Reading the interface of a minibinder, mutation by mutation

The target is the Activator of Hsp90 ATPase homologue 1/2-like C-terminal domain-containing protein from an Actinomycetes bacterium, possibly just one domain of it: MANDNWVGFAKSPKPDPNLSRLRVEASFDFLLAAEQVFQIVTSAQGLSSWLHKTEKTEVRTSGKIKFLDVAKEFERAVFSLVDIGRRVVINSEIFGEVEISFDKKQQRLDATFTKMVLDADRQELEELFHKCLDDLKTRVGAKS

The starting binder has 70 residues: SEEEAIALLREIRRYYIATIRDIKPNDPEIKAKYREFVARIEALRAQGVELSEQAENFYEYMTKWLAKNQ

Predicted complex (target, then binder):
């Protein structure tokens, strides 16, 4: 079940027939040092600049993320993977699976949001994900 | 009715998604919208409609936000 793996929240006992996969991707160059990019995608201050206002992070695989000023079910997220300097995967009830990978030599970043969404929410979530990616692009100094 | 509660939850969730990254303290537009949503939830409760867990979570969030942002 796609939603069962995201933040350990309550899950539907039956599949919702109106759920479908939303995938939003971006790829862009970054101008900052790779170490700064890693901080941008893992630290509380970094995540607050492009994803959502974040109180704290535990930067490790299975480490917790706590968002601020959100409904109760969205407060907690987790790093499902931290590969230092190369790749980070975040699982969040509101943002779904957020994968950021970056290449120090090419200074290139790939970002993907993947979430099972209700048809009724699809447009708003797609717009939210694009806005987050636009902010990430600006934050890491990329231009296209 | 139950159909009204489902439609209202959908409206609240869409608004929440559309605004979550840009909510500012004491934002008058957010304040007005949350007051509207809270009133509509309370009207459904008065009709005897049972709310889902997600609707209750949004209600709690919005009422806490309104209390903090007088």
């Amino acid at each position: 079940m796609a939603n069962d793996n995201w933040v350990g929240f309550a899950k539907s006992p039956k599949p919702d027939p109106n759920l479908s996969r939303l995938r939003v991707e971006a790829s862009f160059d970054f101008l900052l040092a790779a170490e700064q990019v890693f901080q941008i995608v893992t630290s509380a201050q970094g995540l607050s600049s492009w994803l959502h206002k974040t109180e704290k992070t535990e930067v490790r695989t299975s480490g917790k993320i706590k968002f601020l000023d959100v409904a109760k079910e969205f407060e907690r997220a987790v790093f499902s993977l931290v590969d230092i300097g190369r790749r980070v995967v975040i699982n969040s009830e509101i943002f779904g699976e957020v994968e950021i990978s970056f290449d120090k030599k090419q200074q290139r970043l790939d970002a993907t949001f993947t979430k099972m969404v209700l048809d009724a929410d699809r447009q708003e979530l797609e717009e939210l994900f694009h806005k987050c990616l636009d902010d990430l692009k600006t934050r890491v100094g990329a231009k296209s | 009715s139950e159909e009204e509660a489902i439609a209202l939850l959908r409206e609240i969730r869409r608004y929440y998604i559309a605004t979550i990254r840009d909510i500012k303290p004491n934002d008058p537009e957010i304040k007005a919208k949350y007051r509207e949503f809270v009133a509509r939830i309370e009207a459904l409760r008065a009709q005897g409609v049972e709310l889902s867990e997600q609707a209750e979570n949004f209600y709690e969030y919005m009422t806490k936000w309104l209390a903090k942002n007088q």

The target's site combines nonpolar side chains (Val70, Ala71, Phe74, Ile94, Phe95, Leu125, Leu128) with charged ones (Glu73, Asp121, Glu124, Lys131, Asp135). The binder meets it with its first helix, the following loop and its third helix. Nothing here is measured; every structure and outcome is a prediction. All mutations are in the binder, and each mutant is compared with the baseline, the best design so far.

What's the predicted effect of Arg21Phe with Tyr61Phe on binding?

Result: Strongly negative. Loop residue Arg21 hydrogen-bonds to the backbone of target Trp50 and Leu51 and pairs with Asp135. Tyr61, in the third helix, bonds to target Asp69's backbone. Phenylalanine can do neither job, and the mutant cannot be placed reliably.

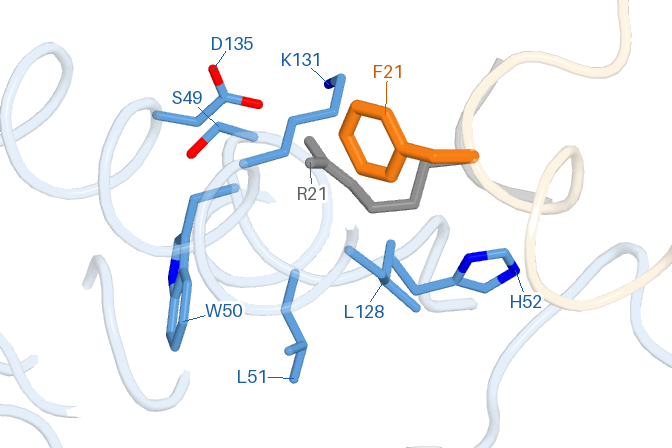
Arg21Phe near target Trp50, Leu51 and Asp135, with the old side chain gray, the new one orange and target residues blue. Only one of the repeated predictions is pictured each time, with dashes for its possible hydrogen bonds; the discussion ignores those that don't recur across predictions.

After Tyr16Phe, is the binder expected to bind more or less avidly?

Result: Less avidly. In the first helix, Tyr16 bonds to target Ala71's backbone and lies against Val70, Ala71, Phe74 and Ile94. Phenylalanine keeps only Ala71 and Phe74, without the bond, and the binder shifts. The hydroxyl probably anchors the ring.

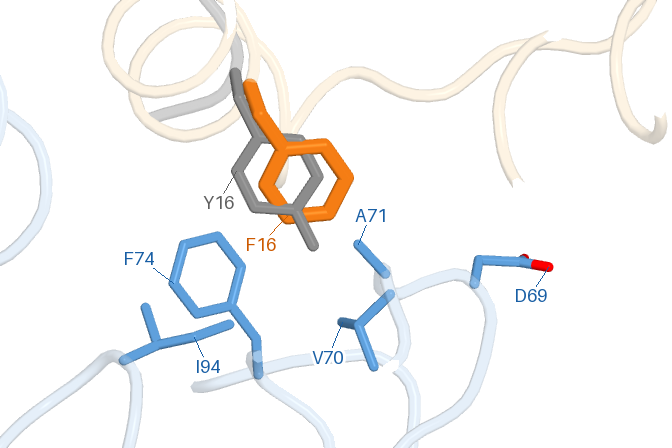
Tyr16Phe beside target Val70, Ala71, Phe74 and Ile94.

What's the computed binding verdict on Asp22Asn?

Result: Unfavorable, with weaker binding. In the loop, Asp22 forms a salt bridge with target Lys131. Asparagine, similar in size but neutral, holds no lasting contact, suggesting that the charge matters.

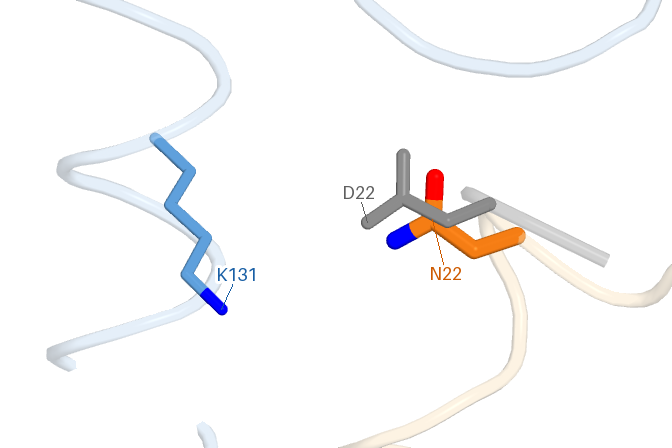
Asp22Asn beside target Lys131.

What effect is predicted for Arg21Phe with Tyr61Arg?

Result: Strongly negative. No dependable complex emerges. Arginine at 61 might seem to suit target Asp69, but it replaces a ring resting on Val70 and Ala71. With Arg21 also gone, the blame can't be divided.

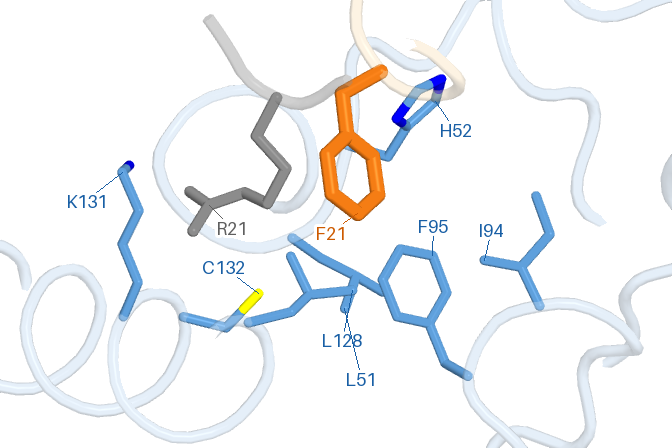
Arg21Phe among target Leu51, His52, Leu128 and Cys132.

With Ile20Gln and Gln54Tyr, is modelled binding more or less avid?

Result: Much less avid. Loop residue 20 trades a nonpolar contact with target Val70 for a hydrogen bond to His52. In the third helix, residue 54 loses its bond to target Glu73 and meets Val7 and Ala71 instead. The binder moves, breaking Tyr16's backbone bond and Arg13's salt bridge with target Asp121.

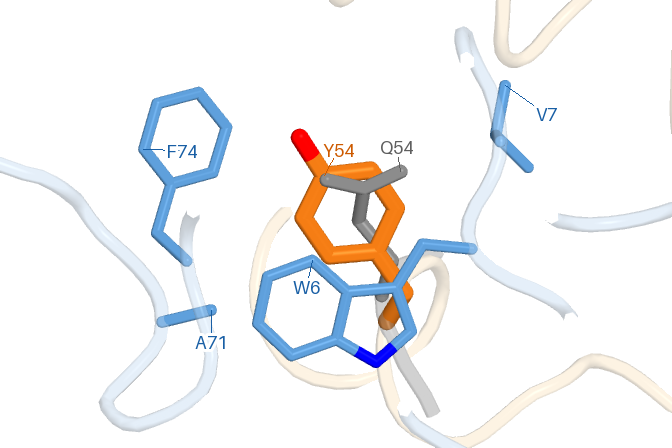
Gln54Tyr near target Val7, Ala71 and Phe74, with the old binder laid onto the new pose.

What's the predicted verdict on Tyr61Ala?

Result: Very unfavorable. Alanine reaches only target Ala71, giving up Val70 and the bond to Asp69. This lone mutation points to Tyr61 as an anchor, though it doesn't separate ring from hydroxyl.

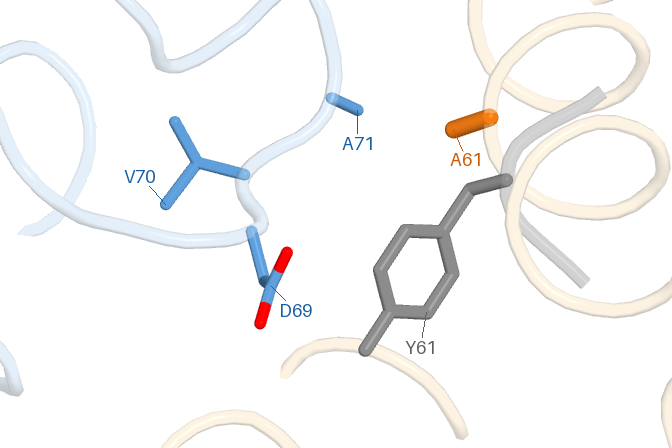
Tyr61Ala beside target Asp69, Val70 and Ala71.

What's the computed effect of Arg13Val with Ile20Phe?

Result: Positive. Phe20 keeps isoleucine's contacts with target His52 and Val70 and extends to Ile94, Phe95 and Leu128. In the first helix, Val13 only grazes target Asp121, and the salt bridge is lost. A better-filled hydrophobic patch plausibly outweighs that loss, though neither mutation is tested alone. Both enter the baseline.

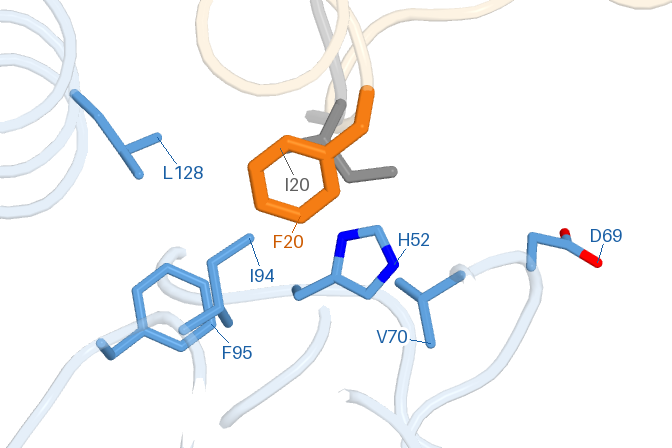
Ile20Phe among target His52, Val70, Ile94, Phe95 and Leu128.

After Leu9Arg and Ile17Ala, should we expect more or less avid binding?

Result: Far less avid, with no trustworthy placement. Both sit in the first helix. Leu9 has no stable target contact, while Ile17 nestles against target Asp121, Glu124, Leu125 and Leu128. Shrinking Ile17 is the likelier culprit, but the charge at 9 may contribute.

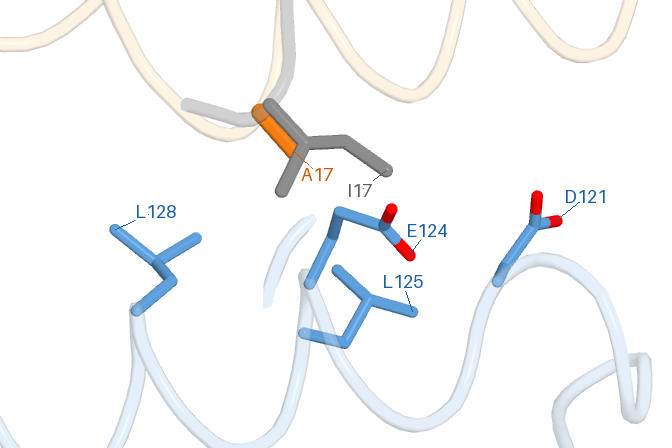
Ile17Ala facing target Asp121, Glu124, Leu125 and Leu128.

What's the modelled verdict on Ile17Tyr with Arg21Tyr?

Result: Much weaker binding. The binder shifts and both residues leave their partners: Tyr17 meets target Leu19, while Tyr21 brushes Trp6 and Phe9. Perhaps the ring is too bulky at 17, and tyrosine lacks the charge Arg21 offers target Asp135.

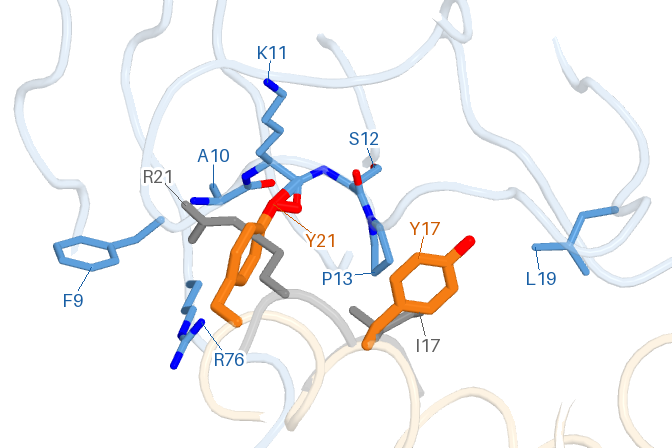
Arg21Tyr and Ile17Tyr near target Phe9 and Leu19, with the old binder laid onto the new pose.

What's the predicted effect of Ile6Phe with Tyr16Ala?

Result: Strongly negative. The binder's position becomes uncertain. Ile6, early in the first helix, has no regular target partner, whereas alanine at 16 removes both ring and hydroxyl. That fits the Tyr16Phe result, although Phe6 could also hurt.

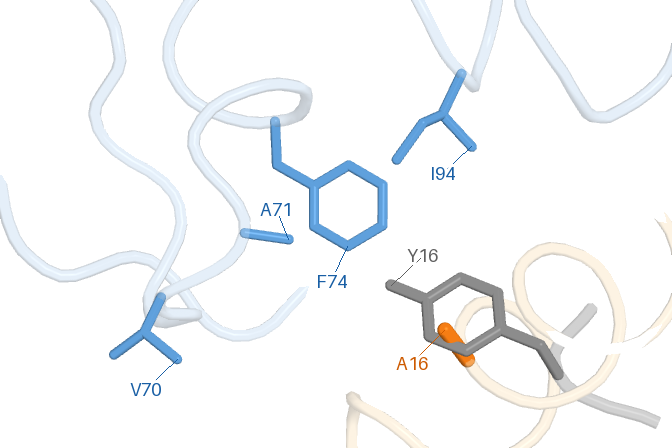
Tyr16Ala facing target Val70, Ala71, Phe74 and Ile94.

With Arg14Leu and Tyr61Lys, is predicted binding more or less avid?

Result: Much less avid, and no binding mode is convincing. Leucine removes a positive charge from the first helix beside target Glu124. Lysine removes the Tyr61 ring, whose loss was already costly with alanine.

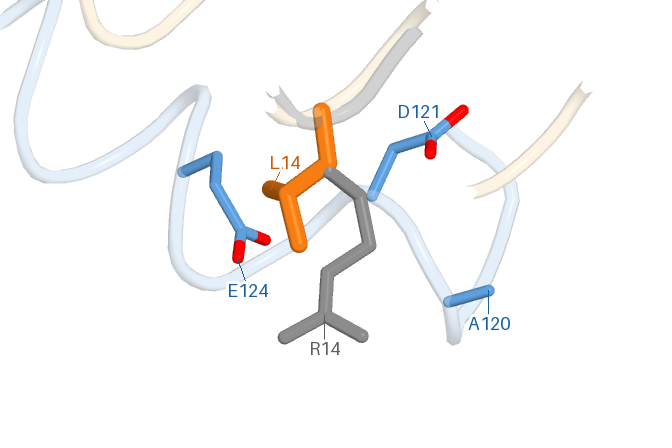
Arg14Leu near target Ala120, Asp121 and Glu124, with the mutant laid onto the earlier design's pose.

What's the computed verdict on Val13Arg with Phe37Tyr?

Result: Favorable, with stronger binding. Arg13 regains its salt bridge to target Asp121, the pose adjusts, and Tyr16 settles closer against target Ala71. Residue 37, in the second helix, has no consistent target contact either way. The salt bridge is the natural explanation, though it isn't isolated. Both mutations carry forward.

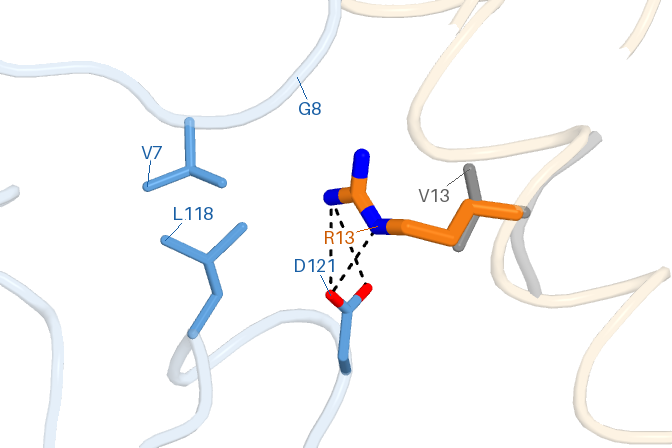
Val13Arg near target Leu118 and Asp121.

What effect on binding is expected from Ile17Leu with Glu50Phe?

Result: Strongly negative. Leu17 keeps target Asp121 and Leu125 and gains Ile94, but loses Glu124 and Leu128 as the binder shifts. In a loop, Phe50 forfeits the salt bridge that Glu50 makes to target Lys11 in this baseline. Either altered branching or lost charge could be responsible.

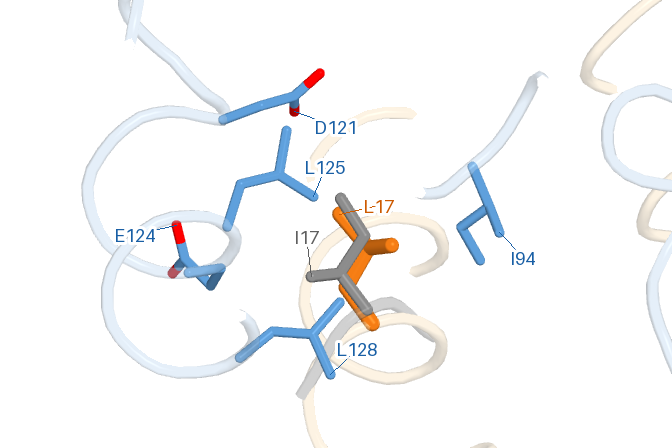
Ile17Leu among target Ile94, Asp121, Leu125 and Leu128.

After Arg10Ser, does the modelled binder hold on more or less avidly?

Result: More avidly. By now Arg10, in the first helix, has no persistent target contact, and serine just skims target Ala120. Binder Arg14 gains contact with Ala120 but loses a salt bridge to target Glu124. These contacts don't clearly explain the gain. Ser10 joins the baseline.

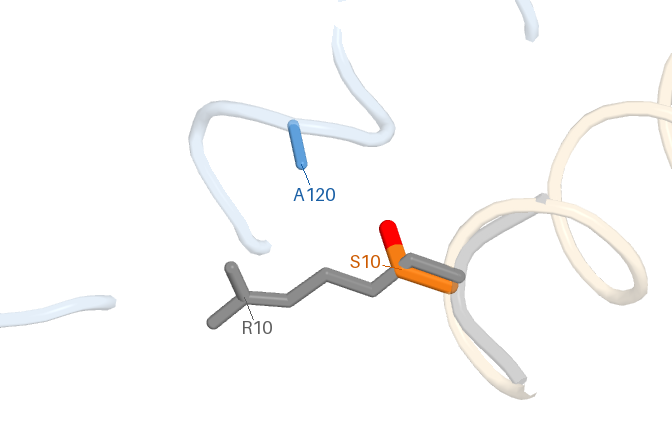
Arg10Ser beside target Ala120.

What's the predicted verdict on Arg14His?

Result: Unfavorable. Histidine keeps the contacts with target Ala120, Asp121 and Glu124 and even adds hydrogen bonds to Asp121 and the Ala120 backbone, while binder Ile17 loses touch with Asp121. This acidic surface may prefer arginine's positive charge to the extra bonds.

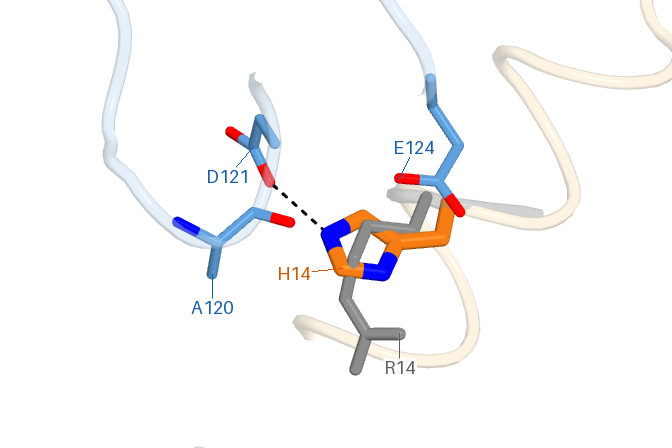
Arg14His beside target Ala120, Asp121 and Glu124.

What's the modelled effect of Arg13Asp on binding?

Result: Negative. The salt bridge to target Asp121 gives way to two neighboring negative charges, which presumably repel. Tyr16 also loses some contact with target Ala71.

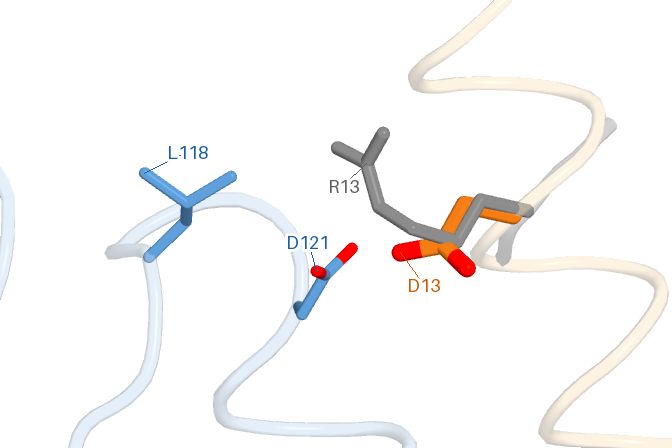
Arg13Asp near target Leu118 and Asp121.

After Leu9Phe and Arg14Met, is computed binding more or less avid?

Result: Far less avid. The binder's Phe9 finds new contacts with target Val7, Gly8 and Phe9, but Met14 retains only Ala120, leaving Asp121 and Glu124. Losing the charge at 14 may hurt again, though the new ring could share the blame.

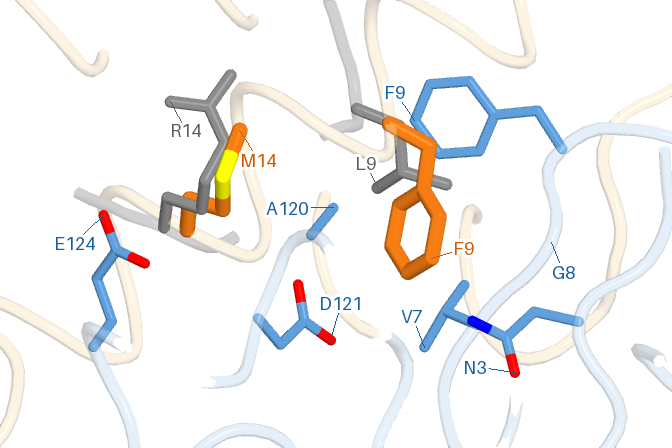
Arg14Met and Leu9Phe near target Val7, Gly8, Phe9, Ala120, Asp121 and Glu124.

What's the predicted verdict on Phe20Asp?

Result: Very unfavorable, with no credible complex. Aspartate swaps the ring nestled among target Val70, Ile94, Phe95 and Leu128 for a small charged group, which is probably costly to bury there.

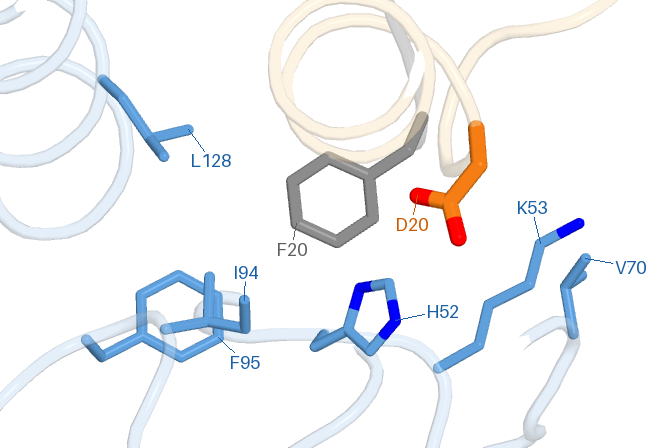
Phe20Asp among target His52, Val70, Ile94, Phe95 and Leu128.

The best design carries Arg10Ser, Ile20Phe and Phe37Tyr, with arginine restored at 13. It is predicted to bind far better than the start, through a confidently modelled interface: SEEEAIALLSEIRRYYIATFRDIKPNDPEIKAKYREYVARIEALRAQGVELSEQAENFYEYMTKWLAKNQ

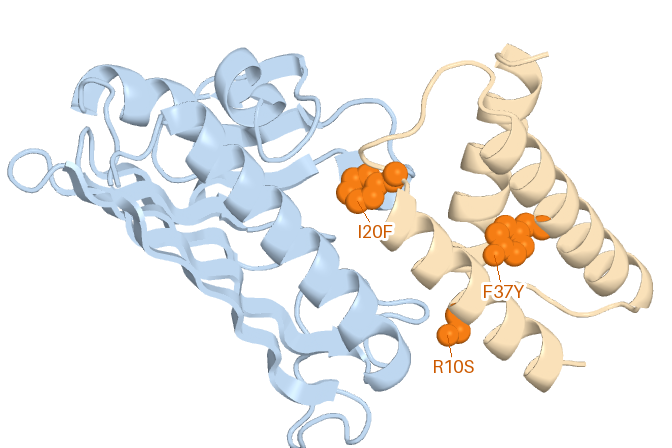
The final complex, with the target pale blue, the binder pale orange and side chains that differ from the start as orange spheres.

So what does this target want? The predictions favor a hydrophobic center, with Phe20 over target Ile94, Phe95 and Leu128, and Ile17 against Leu125 and Leu128. Beside it, they favor tyrosines at 16 and 61, whose rings cover the target's Ala71 region while their hydroxyls reach its backbone. Binder Phe58 adds contact with target Ala71 and Phe74, and Gln54 and Asn57 bond to target Glu73, though none of these three is tested alone.

Around the center, the predictions favor arginines at 13 and 14, facing target Asp121 and Glu124, and at 21, reaching target Asp135, although Arg21 is only ever replaced alongside other mutations. Aspartate beats asparagine at 22, even though its salt bridge isn't evident in the final model, and serine beats arginine at 10. They argue against negative charge at 13 or 20, trimming either anchoring tyrosine, and giving up established contacts for new ones at the edge of the site.